# Designing a minibinder for a putative NUDIX hydrolase

The target is a putative NUDIX hydrolase from Rhodocyclales.

Target sequence: MTATQLSCGLLVINELGELLVGHSTGSRHWDLPKGLIEEAEDPANCALREAREEFGLMFGPEQLVDLGRHAYYRGKDLHLFTVRTSSAETRPDQCRCTSYFDHYATGKRVPEIDGFAWADDVQLDGWLAKNMRRLLLENGLLARARILAGIGQ

Starting binder: VTPVDLNDPAVRVLLDRLEDLPDVESVKGVIPLDEGRYLAIVVDDRGETRVYEISADNIRPLR

The predicted pose of the binder on its target:
Amino acid sequence: MTATQLSCGLLVINELGELLVGHSTGSRHWDLPKGLIEEAEDPANCALREAREEFGLMFGPEQLVDLGRHAYYRGKDLHLFTVRTSSAETRPDQCRCTSYFDHYATGKRVPEIDGFAWADDVQLDGWLAKNMRRLLLENGLLARARILAGIGQ
Amino acid sequence: VTPVDLNDPAVRVLLDRLEDLPDVESVKGVIPLDEGRYLAIVVDDRGETRVYEISADNIRPLR
Repeated sequence: MTATQLSCGLLVINELGELLVGHSTGSRHWDLPKGLIEEAEDPANCALREAREEFGLMFGPEQLVDLGRHAYYRGKDLHLFTVRTSSAETRPDQCRCTSYFDHYATGKRVPEIDGFAWADDVQLDGWLAKNMRRLLLENGLLARARILAGIGQ
Repeated sequence: VTPVDLNDPAVRVLLDRLEDLPDVESVKGVIPLDEGRYLAIVVDDRGETRVYEISADNIRPLR
């Protein structure tokens, strides 16, 4: 019945090849900035909007490298982009989430993302949810993103 | 009222078992019921929200 949903997201990579991730409030998992595409929105603008809303990041479309559309799980695809930054220019302690929801356990209005970090592959293997881990690590999308962003593999 | 400690080894074991289920994509939150029993808010492999009851003896969907 349902058409495949599309979310768009941004792999923010620093000079060390680390990925910027945010902790999903109330969960064990960390994620990249992503969200559902809106009507009449193109995927690059969606990824930039979600990065702005969830991580407080301000990148321009000319900075993005298109990684394409990928199957994420049944019924949902991801269209992903990567951007190279530096750990000095993009700092986790200056990221902020302005997207809020009512938390399932407490009923309190909390940000969707309550922490930010640069993560290497060891941390990502433990932190990512299973389908994002499969896509980025097992299927090699993050390694490809590093190459396209000019980071040595 | 009191948030579940997601680093508690007993809780982590239950969440590992829950997340190993093929139709579970991720766990969004955990609510304590009583000692050793929890409700888990889950996104399934179709992107829909489900609630599971989890304990050492039982992992089952409630809706």

Every structure and every effect on binding described here comes from computation, not from experiment.

## 1. I41A

Problem: Binder I41, on the second strand, rests against target Y104. Can the smaller side chain of I41A do the job?

Solution: The modelled interaction gets weaker, and the starting binder remains the working design. The candidate cannot be placed reliably on the target, but alanine is probably too short to cover the tyrosine ring.

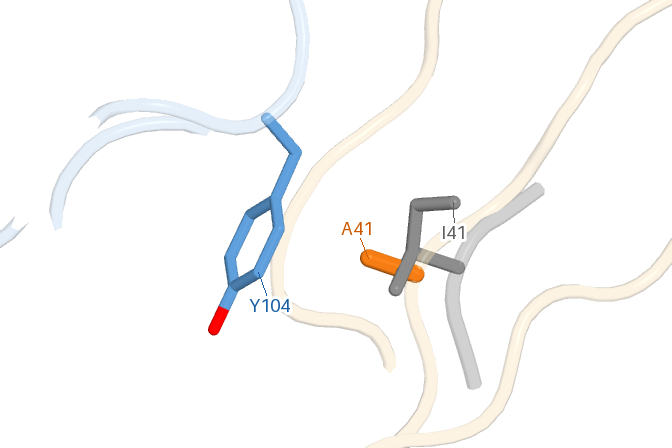
I41A beside target Y104, with the old side chain in gray, the new one in orange and the target in blue. These views use one predicted model apiece and draw its polar contacts as dashes; some don't hold up in repeat predictions, and the text doesn't count them.

## 2. L15F

Problem: In the binder's first helix, L15 lies against target R28. What happens when L15F puts an aromatic ring there?

Solution: The candidate is less likely to bind, by the model, and its position is uncertain. A rigid ring may fit poorly in the space leucine fills.

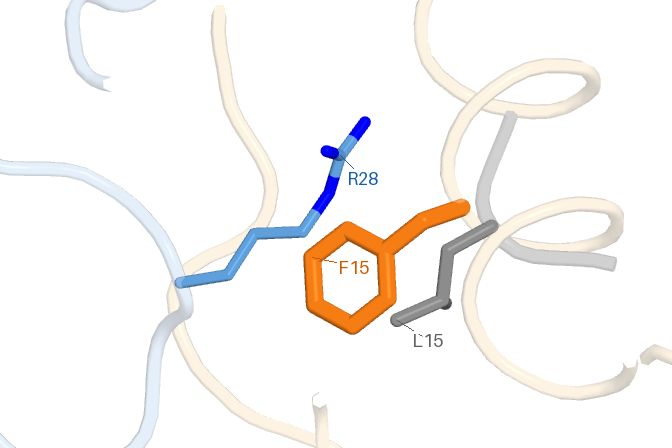
L15F beside target R28.

## 3. E19D and V30F

Problem: Binder E19, in the first helix, forms a salt bridge with target R28 and hydrogen bonds with target H29 and, via backbone, K130. Binder V30, on the first strand, grazes target A105. How do E19D and V30F fare together?

Solution: The modelled interface deteriorates, leaving no dependable structure. Aspartate may fall short of glutamate's partners, or phenylalanine may crowd its surroundings; the effects cannot be separated.

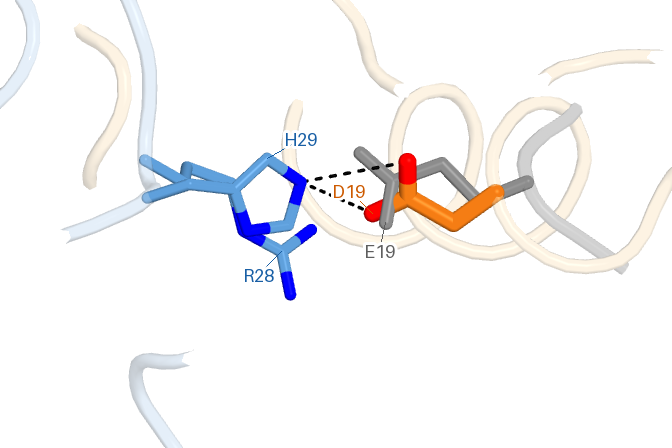
E19D with target R28 and H29.

## 4. L15I

Problem: L15I trades the binder leucine beside target R28 for its isomer. Does the branching matter?

Solution: The modelled interaction is about as strong as before, and the swap is not kept. Isoleucine still meets target R28, suggesting that a similar hydrophobic bulk suffices. Binder E19 loses its salt bridge to that arginine but settles against target H29.

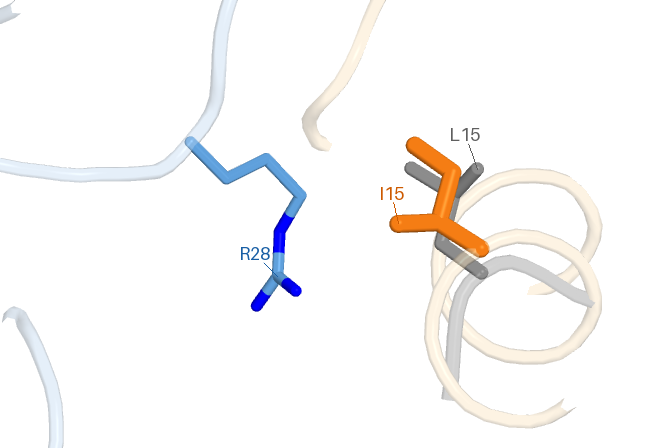
L15I next to target R28.

## 5. L15H and K28R

Problem: Binder L15 touches target R28, while binder K28, on the first strand, leans on target Y104. What do L15H and K28R do together?

Solution: By the model, this candidate is far less likely to bind, and it has no reliable placement. Polar histidine may be a poor substitute for leucine, though this pair does not isolate either swap.

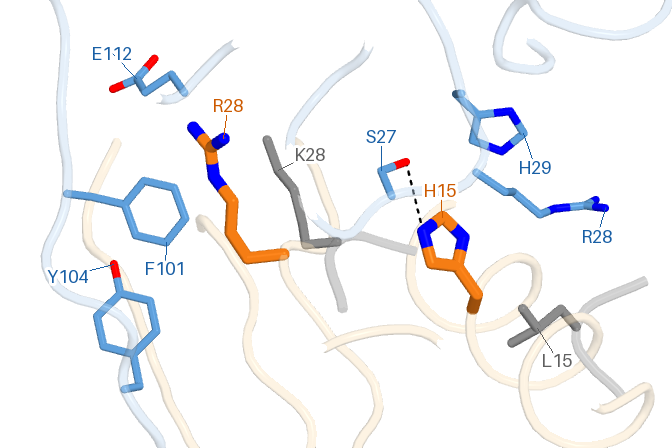
K28R and L15H among target S27, R28, H29, F101, Y104 and E112.

## 6. E25G and I41Q

Problem: Binder E25, on the first strand, hydrogen bonds to target Y72 and contacts target Y73; binder I41 meets target Y104. What follows from E25G with I41Q?

Solution: The modelled interaction weakens, and the new contacts are uncertain. One swap removes a side chain and the other makes a hydrophobic site polar, so either could be responsible.

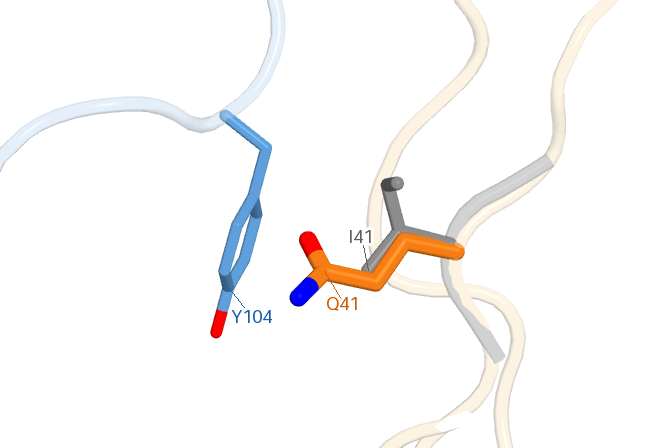
I41Q near target Y104, with the candidate laid onto the earlier design's pose.

## 7. E19P and K28A

Problem: Binder E19 engages target R28, H29 and K130, and binder K28 touches target Y104. How does the design respond to E19P and K28A?

Solution: The modelled interface deteriorates sharply, with no trustworthy pose. Proline removes a charge and may distort the helix, while alanine probably cannot reach the tyrosine. Both could contribute.

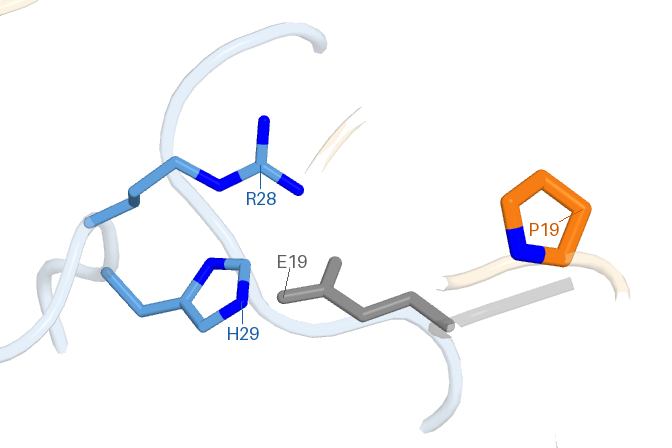
E19P near target R28 and H29, overlaid on the earlier design's pose.

## 8. G47L

Problem: Binder G47, on the third strand, only brushes target Y73. What does adding a hydrophobic side chain with G47L do?

Solution: The modelled interaction gets much weaker, and no clear arrangement emerges. There may be no room for leucine, or the backbone may need a shape that glycine adopts more easily.

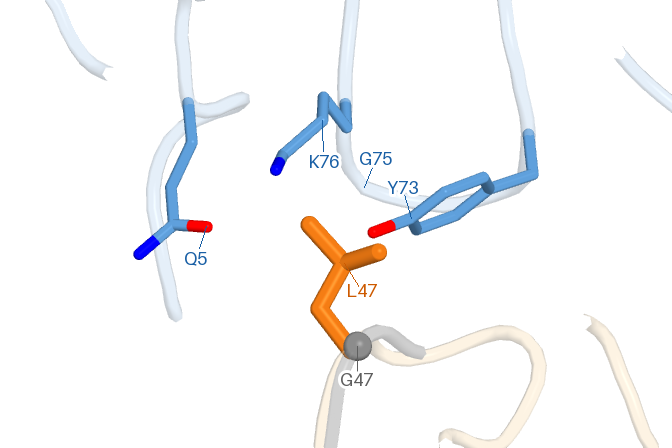
G47L laid onto the earlier design's pose, with target Q5, Y73, G75 and K76.

## 9. L15G

Problem: L15G removes the binder side chain that sits against target R28. How much does that matter?

Solution: The candidate is much less likely to bind, by the model, and its contacts are unresolved. Glycine presumably gives up the nonpolar contact and may also loosen the helix.

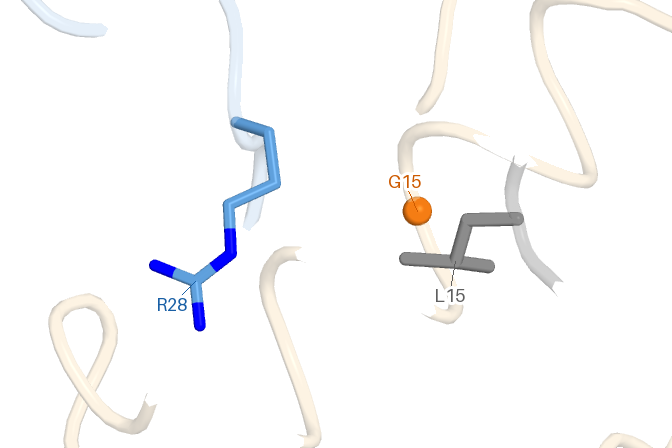
L15G alongside target R28.

## 10. G47M

Problem: Binder G47 sits at the edge of target Y73. Does the flexible, unbranched side chain of G47M suit this spot?

Solution: The modelled interface deteriorates badly, again without a reliable structure. Since leucine and methionine fare alike, the site probably needs glycine's small size or backbone freedom.

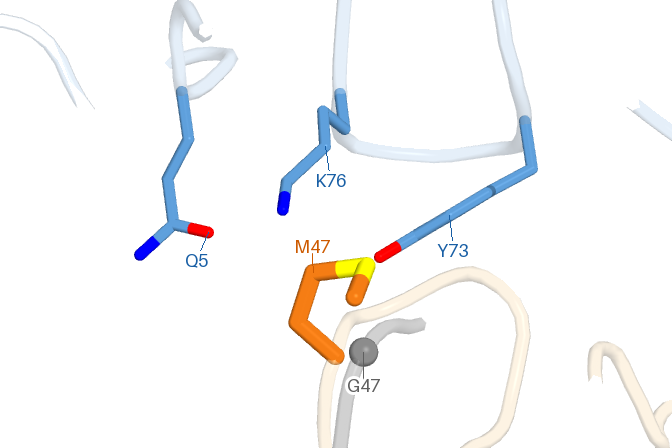
G47M superimposed on the earlier design's pose, near target Q5, Y73 and K76.

## 11. E25D

Problem: Binder E25 reaches target Y72 and Y73. What if E25D keeps the charge but shortens the side chain by a carbon?

Solution: The modelled interaction gets much stronger, and this becomes the working design. Binder D25 gives up the bond to target Y72 but nestles against target Y73 and N131, hydrogen bonding to both. It also bonds to the backbone of N131 and pairs backbone to backbone with target K130, while binder V43 now meets target Y73. The shorter acid seems to let the strand seat more snugly.

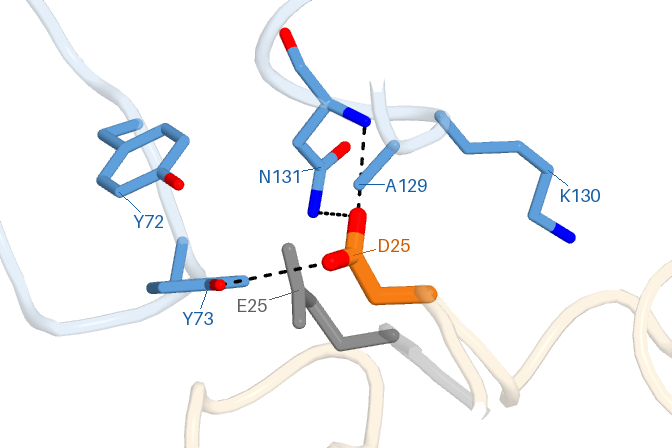
E25D among target Y72, Y73, A129, K130 and N131.

## 12. K28R

Problem: Binder K28 lies along target Y104. With D25 in place, what does K28R do alone?

Solution: The modelled interface holds about level, so lysine stays. The arginine skims target S24 through S27, Y73 and Y104, apparently without settling firmly on any.

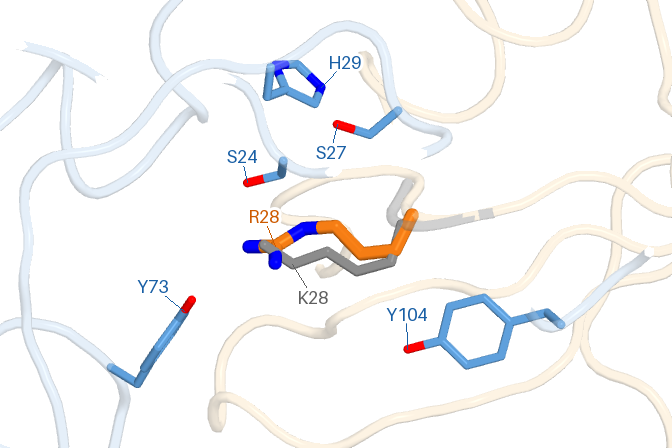
K28R with target S24, S27, H29, Y73 and Y104.

## 13. V11I

Problem: Binder V11, in the first helix, has no lasting contact with the target. Does the extra carbon of V11I register?

Solution: The candidate is about as likely to bind, by the model, and is set aside. Isoleucine makes no steady contact either, which probably explains the result.

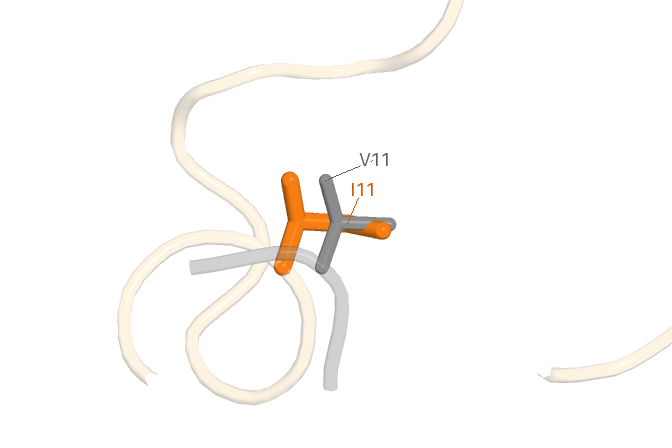
V11I, with no target residue close enough to draw.

## 14. R46S

Problem: Binder R46, in a loop, touches target R74, bringing like charges together. What does R46S change?

Solution: The modelled interaction stays much the same, and arginine is retained. Serine keeps contact with target R74 and hydrogen bonds to it. Perhaps the repulsion costs little to begin with.

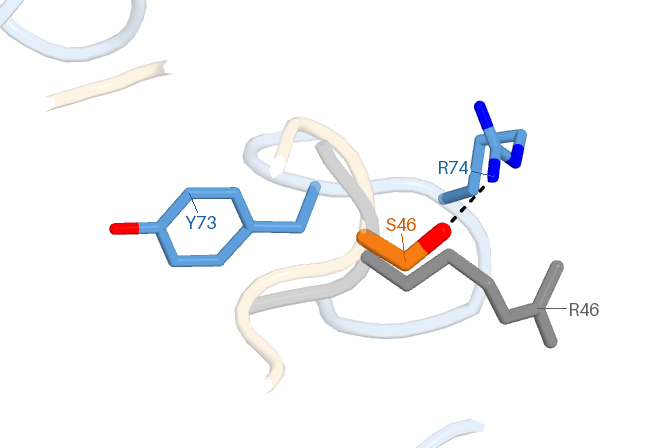
R46S beside target Y73 and R74.

## 15. V30M

Problem: Binder V30 makes only glancing contact with target A105. Does the longer side chain of V30M make a difference?

Solution: The modelled interface improves, and V30M joins the working design. Methionine still only grazes target A105, although binder E19 now rests against target H29. These contacts do not clearly explain the gain, which may be indirect.

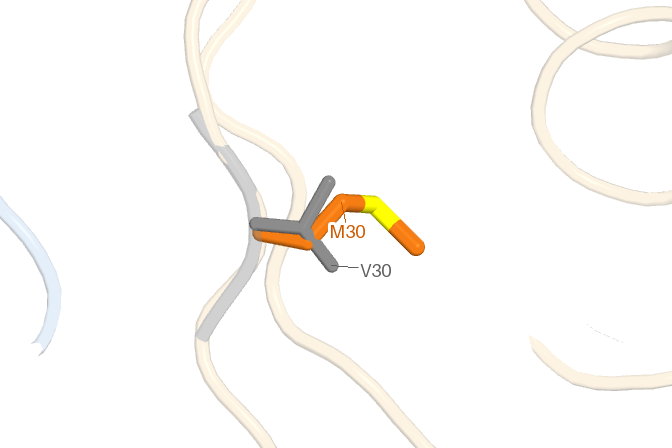
V30M, with no target residue near enough to show.

## 16. K28R

Problem: Binder K28 now both touches and hydrogen bonds to target Y104. How does K28R fare with M30 in the binder?

Solution: The modelled interaction is essentially unchanged, and the swap is dropped. Arginine makes only faint contacts with target T25 through S27, Y73 and Y104, which may just offset what lysine provides.

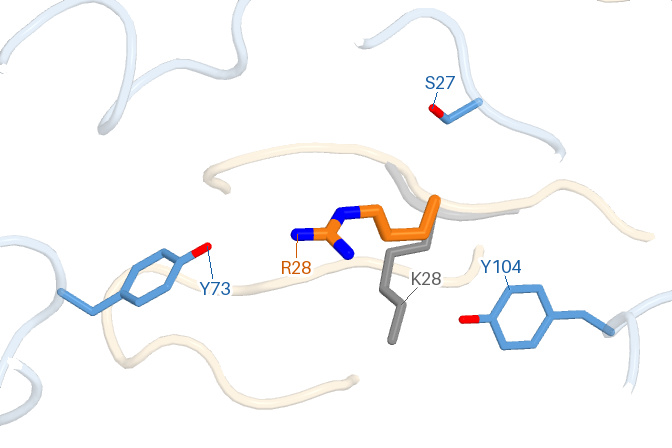
K28R near target S27, Y73 and Y104.

## 17. K28R and G29M

Problem: Binder K28 bonds to target Y104, and its strand neighbor G29 lightly brushes target G26 and Y104. What comes of combining K28R with G29M?

Solution: The candidate is more likely to bind, by the model, and both swaps enter the working design. Binder M29 lies against target F101, H103 and Y104. Binder R28 contacts target S24 and F101 and hydrogen bonds to the backbone of target T25.

Methionine's flexible, sulfur-bearing chain suits aromatic rings. Because K28R alone changes little, G29M probably drives the gain, either by itself or by helping the arginine settle.

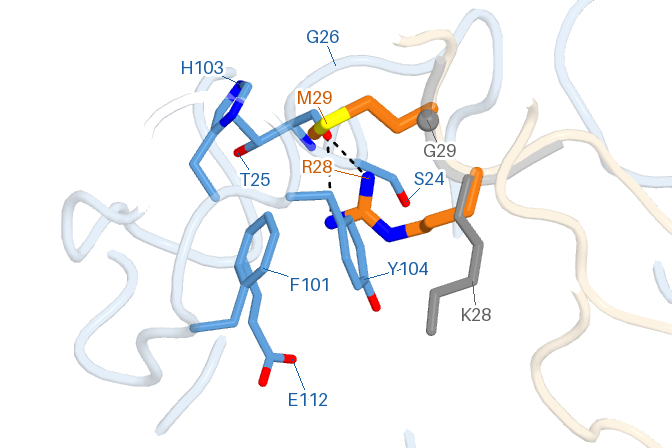
K28R and G29M with target S24, T25, G26, F101, H103, Y104 and E112.

## 18. E48L

Problem: Binder E48, on the third strand, forms a salt bridge with target K76. What happens when E48L removes the charge?

Solution: The modelled interface is about as good as before, and glutamate stays. Leucine finds no steady partner, and binder G47 loses its backbone hydrogen bond to target K76. Those links seem to contribute little overall.

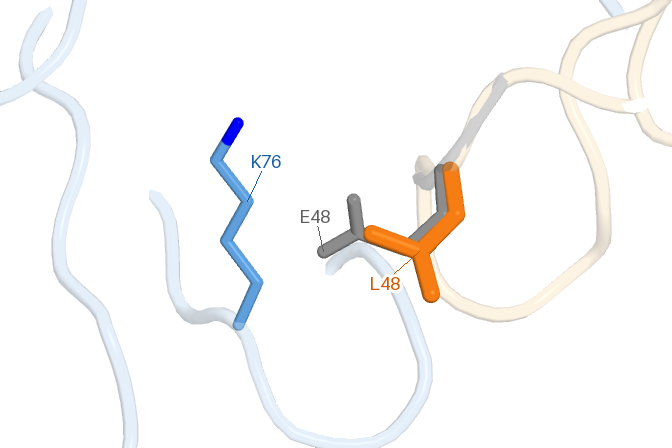
E48L beside target K76.

## What this target wants

The best design carries E25D, K28R, G29M and V30M. Its interface is confidently predicted, and by the model it is far more likely to bind than the starting binder.

Final binder: VTPVDLNDPAVRVLLDRLEDLPDVDSVRMMIPLDEGRYLAIVVDDRGETRVYEISADNIRPLR

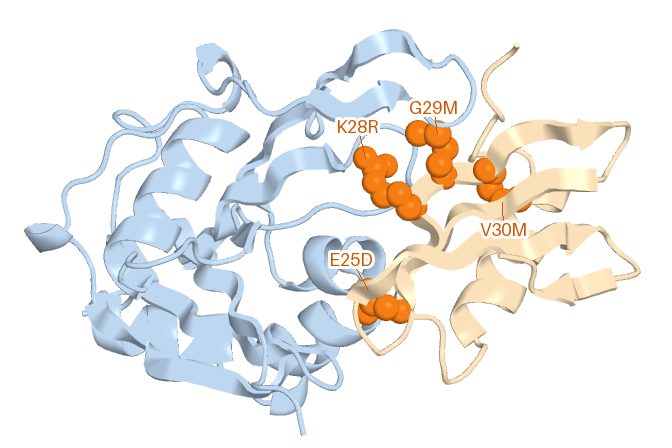
The whole final complex, with the target pale blue, the binder pale orange and the side chains that differ from the start as orange spheres.

The predictions favor a first strand fitted closely to the target. The largest gain comes from a short acid at binder position 25, next to target Y73, K130 and N131. Methionine at 29, paired with arginine at 28, covers the target's aromatic patch of F101, H103 and Y104. Methionine at 30 also helps, for less obvious reasons.

Around that strand, the favored binder keeps hydrophobic I31 and I41 against target Y104, V43 against target Y73, and acidic D45 opposite target R74. Its helix meets target R28 with the acids D16 and E19 and a medium-sized aliphatic side chain, leucine or isoleucine, at 15. The swaps tried at binder positions 11, 46 and 48 make little difference.

The predictions argue against phenylalanine or glycine at binder position 15, alanine at 41, and bulky replacements for G47. Histidine at 15, aspartate or proline at 19, glycine at 25, alanine at 28, phenylalanine at 30 and glutamine at 41 also deserve caution, though each appears only alongside another swap.